User: How does an antibody grip a surface that mixes acidic side chains, hydrophobic patches and exposed backbone? The target is a DUF503-containing protein from Thermodesulfobacteriota.

Target sequence: MFVGVSQILMRLPENHSLKGKRRVIHQIVDRVKNRFNVSIAEVGAHDRWQTIQLGLCKVGLNENKVQAEINKVVDFINDMNLTEIIDAEIEIISFSTRTTVYEKLSPCL

Starting Fv: VH: EVQLVESGGGLVQPGGSLRLSCAASGYTYTVNYINWVRQAPGKGLEWVGRINTSNGNTQYSGKFKGRFTISADTSKNTAYLQMNSLRAEDTAVYYCARRNIVNNASMDVWGQGTLVTVSS VL: DIQMTQSPSSLSASVGDRVTITCRSSQSLYIPNWGDFLEWYQQKPGKAPKLLIYKASNLQSGVPSRFSGSGSGTDFTLTISSLQPEDFATYYCFQAYDPPYTFGQGTKVEIK

Advisor: It has to replace the water that polar groups give up while fitting against the nonpolar parts. This site spans a helix bearing D75 and N78, and strands bearing L9, R11 and E84 through I90. All structures and binding effects here are computed, not measured.

Binder residues are marked HC or LC and numbered sequentially along each chain, without an antibody numbering scheme. Unmarked residues are the target's. Each round is compared with the parent, the best design so far.

User: What does HC N52H with LC Y101F do?

Advisor: The calculation strongly disfavors it. In the parent, HC N52 hydrogen-bonds to N78 and LC Y101 to R11. Phenylalanine lacks the hydroxyl and histidine is bulkier than asparagine, but the variant cannot be placed reliably, so its contacts are unknown.

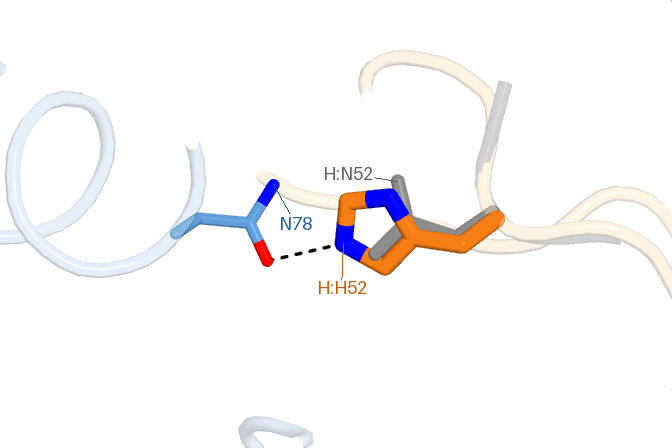
HC N52H near N78, with the old side chain gray, the new one orange and the target blue. Each close-up shows one of several predicted models, with close polar atoms joined by dashes; the text goes by what most predictions agree on, which may be fewer bonds.

User: And HC S54T/N57I?

Advisor: Predicted affinity falls. HC T54 gains a hydrogen bond to N78, which serine only grazed, but HC I57 cannot keep asparagine's bond to N81. The trade may be uneven.

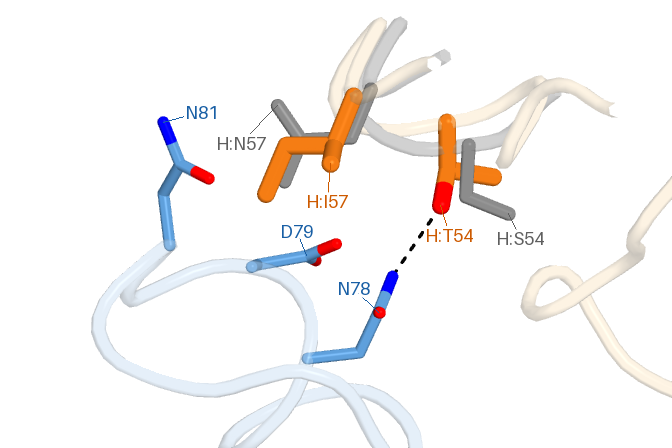
HC S54T/N57I beside N78, D79 and N81.

User: What about LC I31Q/K55N?

Advisor: It comes out far behind in the prediction. LC Q31 still lies against L9 and adds a hydrogen bond to R48. However, LC K55's salt bridge to D87 disappears, as does LC W34's bond to Q53. Losing a charged partner for D87 is a plausible cost.

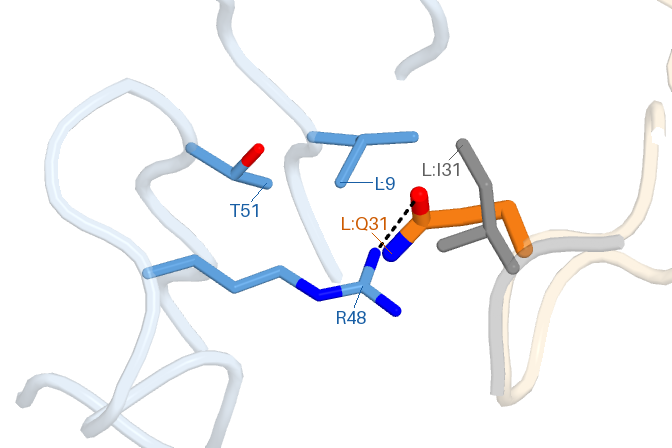
LC I31Q with L9, R48 and T51.

User: How about HC T30S/R99I with LC F37Y?

Advisor: This is a better predicted binder and becomes the parent. LC Y37 keeps the ring against L9 and D87, and its hydroxyl adds a hydrogen bond to D87. HC S30 eases away from D75, while HC 99 makes no lasting contact before or after. HC I101 also gains contact with I85 and D87. The new bond is an appealing explanation, but no change is isolated.

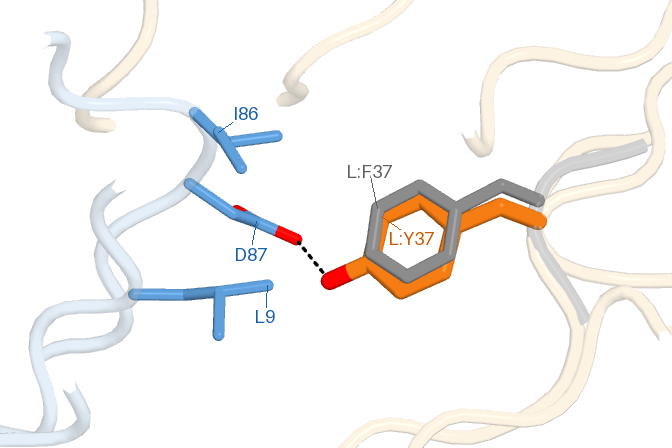
LC F37Y with L9, I86 and D87.

User: What happens with HC V31R/A105W?

Advisor: The calculation disfavors it. HC R31 trades valine's contact with N78 for a salt bridge to D75, and HC W105 spreads over I85 through A88, where alanine met only D87. But the binder shifts, losing HC Y33's bond to the I85 backbone and HC N55's to N78. The added bulk may displace these polar contacts.

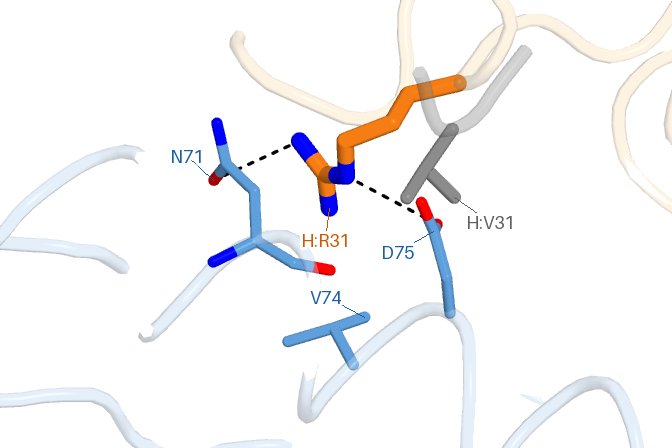
HC V31R near N71, V74 and D75, with the old binder overlaid on the new pose.

User: And HC Y33G with LC W34L?

Advisor: Predicted affinity falls sharply. The changes remove the tyrosine that bonds to the I85 backbone and the tryptophan that covers Q7 through L9 and D87 through E89. No trustworthy pose emerges, perhaps because both rings help seat the antibody.

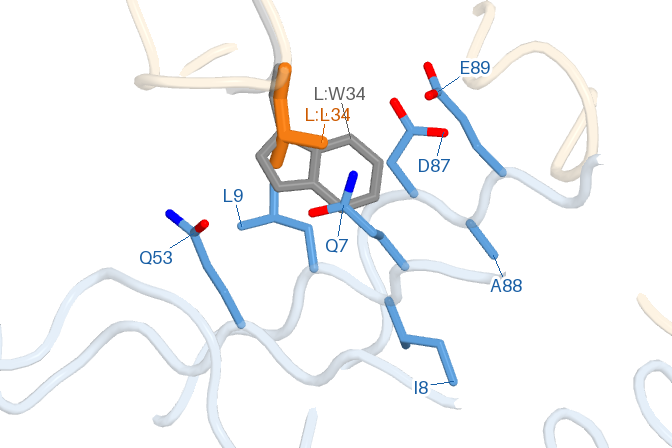
LC W34L, overlaid on the parent's pose, with Q7, L9, Q53, D87 and E89.

User: What about HC S54G/A105P?

Advisor: It comes out ahead in the prediction, and both changes carry forward. HC G54 skims N78 and D79 as serine did, and HC P105 rests against D87 as alanine did. Contacts do not explain the gain. Glycine may ease a turn, or proline may stiffen its loop.

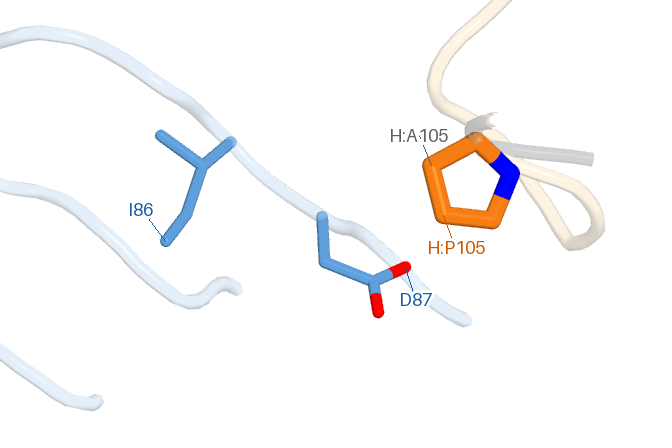
HC A105P beside I86 and D87.

User: How does HC N55W with LC Y37R/Y101R fare?

Advisor: It is a poorer predicted binder. LC R37 forms a salt bridge with D87 and LC R101 with E84, but the tyrosines' hydrogen bonds to D87 and R11 go. HC W55 only brushes D79, whereas asparagine bonded to N78's side chain and backbone. New charge pairs apparently do not repay these losses.

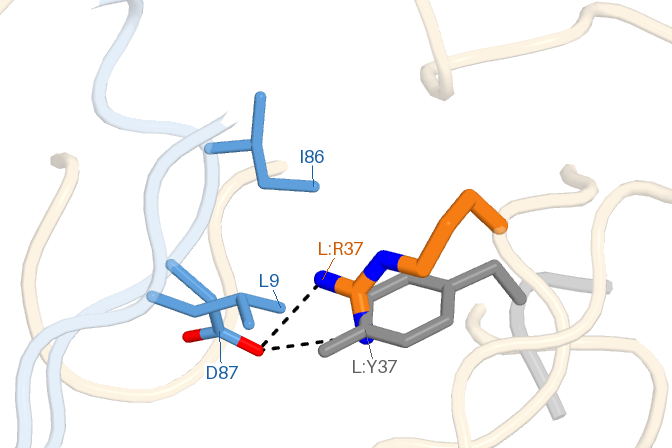
LC Y37R with L9, I86 and D87.

User: And HC N57V/N103W with LC W34T?

Advisor: Predicted affinity drops. HC V57 loses the bond to N81, HC W103 loses those to the backbone of A88 and I90, and LC T34 hardly reaches the surface tryptophan covered. HC I101 and V102 form new backbone bonds with E89 and I90, which may soften the loss.

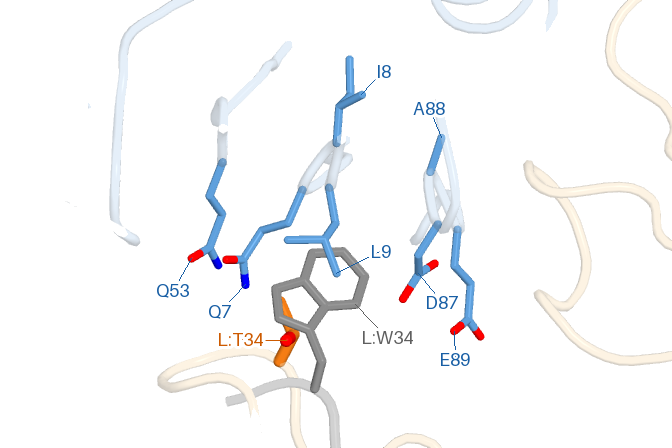
LC W34T facing Q7, L9, Q53, D87 and E89.

User: What does HC Y33T/R50Y/P105G do?

Advisor: The calculation heavily disfavors it. HC T33 no longer reaches I85, and HC G105 leaves D87. HC Y50 reduces the salt bridge with E84 to a hydrogen bond, while the bonds from HC Q59 to E84 and LC Y101 to R11 vanish. Removing a positive charge near R11 seems insufficient compensation.

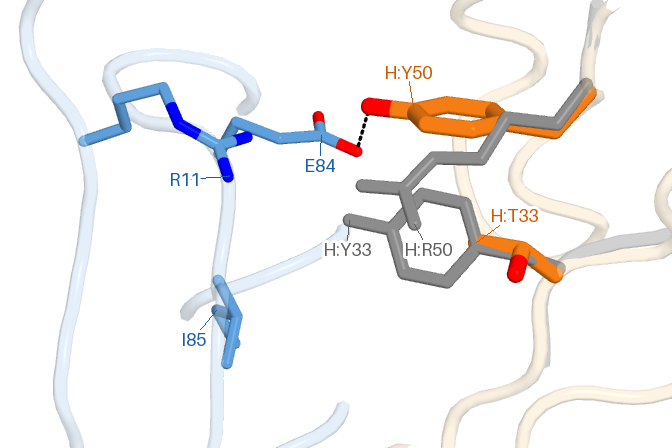
HC R50Y/Y33T with R11, E84 and I85.

User: What about HC Y29D/N52E with LC D98Q?

Advisor: It comes out behind in the prediction. HC E52 keeps a hydrogen bond to N78, but neighboring HC N55 loses its hold on that residue's backbone. LC Q98 gives up the salt bridge to R11, a likely cost. HC D29 loses only a faint contact with N71.

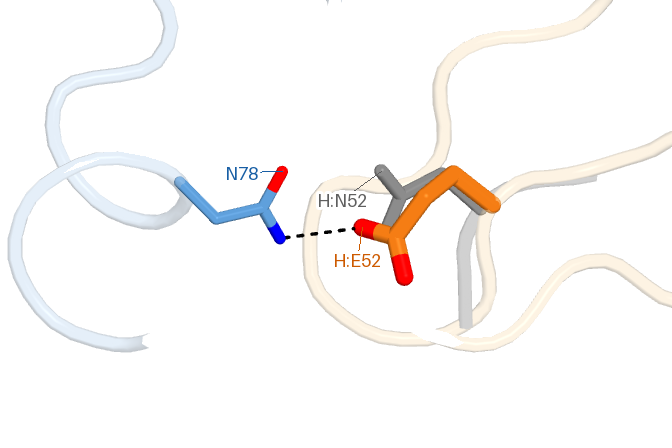
HC N52E beside N78.

User: And HC Y33F with LC Y101T?

Advisor: This is a poorer predicted binder. HC F33 keeps the ring but cannot bond to the I85 backbone, and LC T101 falls short of R11. Both tyrosines seem useful for placing a hydroxyl at long reach, though their effects are not separated.

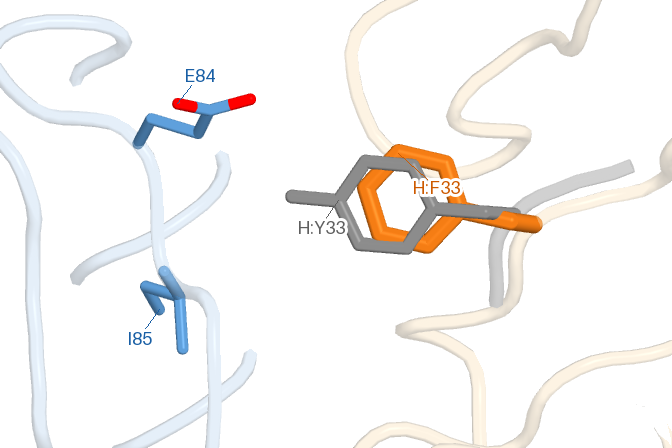
HC Y33F near E84 and I85.

User: How about HC S30I/Y33F/N52H?

Advisor: Predicted affinity falls steeply. HC I30 settles against N71, which serine merely grazed, and HC H52 still bonds to N78. Yet HC F33 loses I85, and HC I101 lifts off I86 and D87. Contact with the helix apparently cannot replace the grip on the strand.

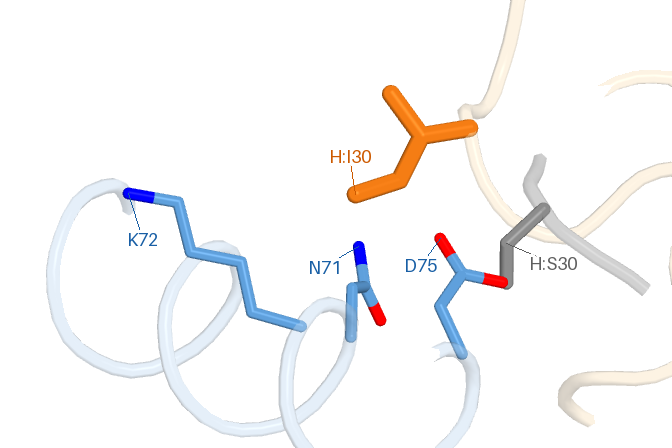
HC S30I with N71, K72 and D75.

User: What happens with HC P105M and LC I31L?

Advisor: It is a much poorer predicted binder. HC M105 reaches I86 as well as D87, but HC I101 loses I86 and HC N55 loses its bond to the N78 backbone. LC L31 makes less contact with L9 than isoleucine did. Shape may matter more here than hydrophobicity alone.

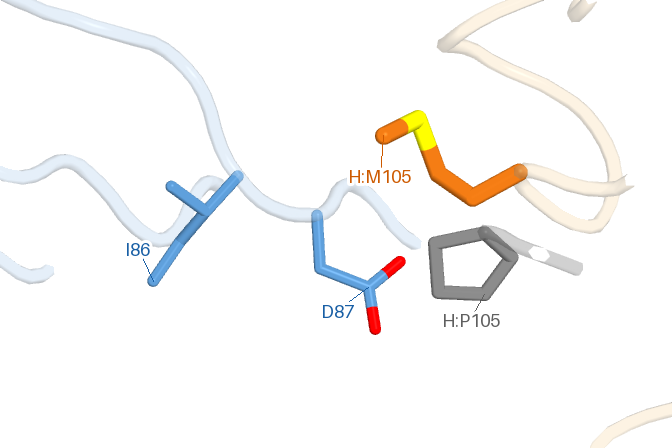
HC P105M beside I86 and D87.

User: And HC R50S with LC W34D/D98N?

Advisor: It lands far behind in the prediction. HC S50 abandons E84, and LC N98 holds R11 by a hydrogen bond instead of a salt bridge. LC D34 replaces the broad ring with a negative charge near D87 and E89, which probably repel it.

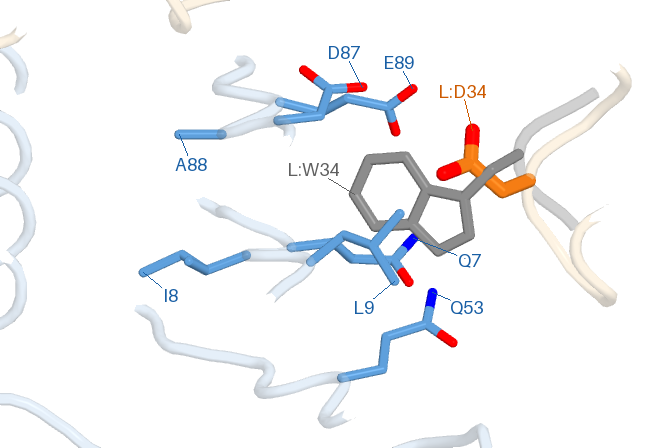
LC W34D facing Q7, L9, Q53, D87 and E89.

User: What about HC Y33H/G54A?

Advisor: The calculation strongly disfavors it. HC H33 can donate a hydrogen bond, but it is shorter than tyrosine and makes none to the I85 backbone. HC A54 skims N78 and D79 as glycine did. The missing bond is the visible loss, although alanine could also strain the loop.

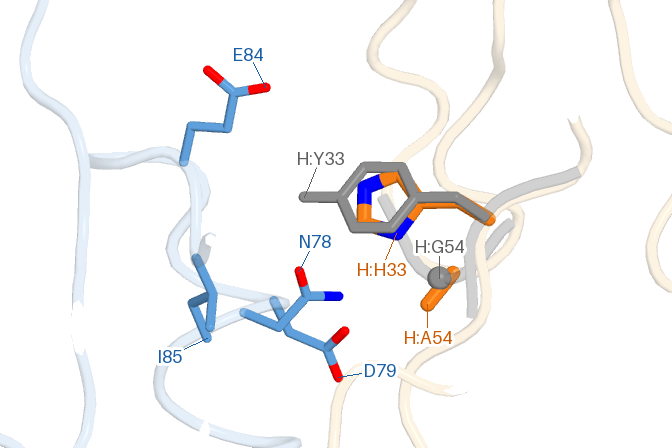
HC Y33H/G54A with N78, D79, E84 and I85.

User: And HC N52Y with LC P32W?

Advisor: Predicted affinity falls a long way. HC Y52 bonds to D75 and lies against N78 instead of bonding to it, while HC V31 loses contact with N78 and HC N55 loses a bond there. LC W32 just brushes Q53, where proline had no lasting contact. The tyrosine may crowd the groups around N78.

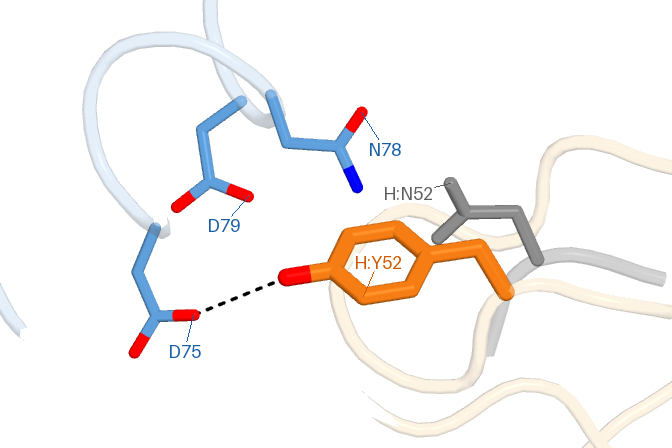
HC N52Y with D75, N78 and D79.

User: Which design is best overall?

Advisor: The one carrying HC T30S/S54G/R99I/A105P and LC F37Y. It is a better predicted binder than the start, and its interface is modelled with confidence.

Final Fv: VH: EVQLVESGGGLVQPGGSLRLSCAASGYTYSVNYINWVRQAPGKGLEWVGRINTGNGNTQYSGKFKGRFTISADTSKNTAYLQMNSLRAEDTAVYYCARINIVNNPSMDVWGQGTLVTVSS VL: DIQMTQSPSSLSASVGDRVTITCRSSQSLYIPNWGDYLEWYQQKPGKAPKLLIYKASNLQSGVPSRFSGSGSGTDFTLTISSLQPEDFATYYCFQAYDPPYTFGQGTKVEIK

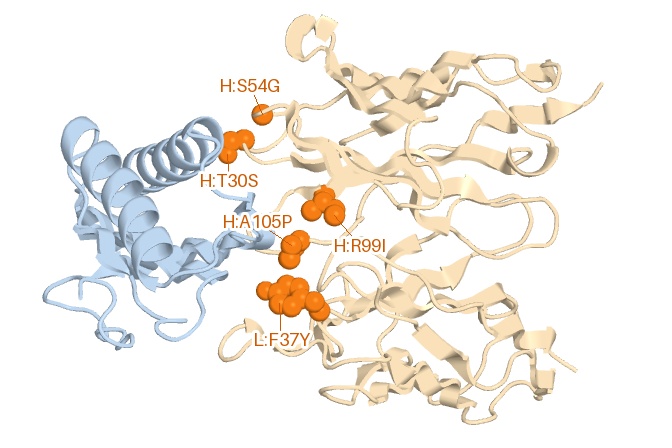
The final complex, with the target pale blue, the binder pale orange and side chains that differ from the start as orange spheres.

User: What does this target want from a binder?

Advisor: The predictions favor a close fit along the strand from E84 to I90, though the changes come in groups, so individual roles are inferred. HC Y33 reaches the I85 backbone with its hydroxyl, HC I101 and N103 bond to the backbone farther along, and LC W34 lays a broad ring across the strands. D87 suits LC Y37 and K55, with compact HC P105 alongside, and L9 suits LC I31.

They also favor small amides at HC 52, 55 and 57 for N78 and N81, with glycine at HC 54. E84 pairs with positive HC R50, and R11 with negative LC D98 and the hydroxyl of LC Y101.

They disfavor replacing HC Y33 or LC W34, adding bulk at HC 52 or 105, placing an acid beside D87 and E89, and gaining new contacts at the expense of established hydrogen bonds and salt bridges.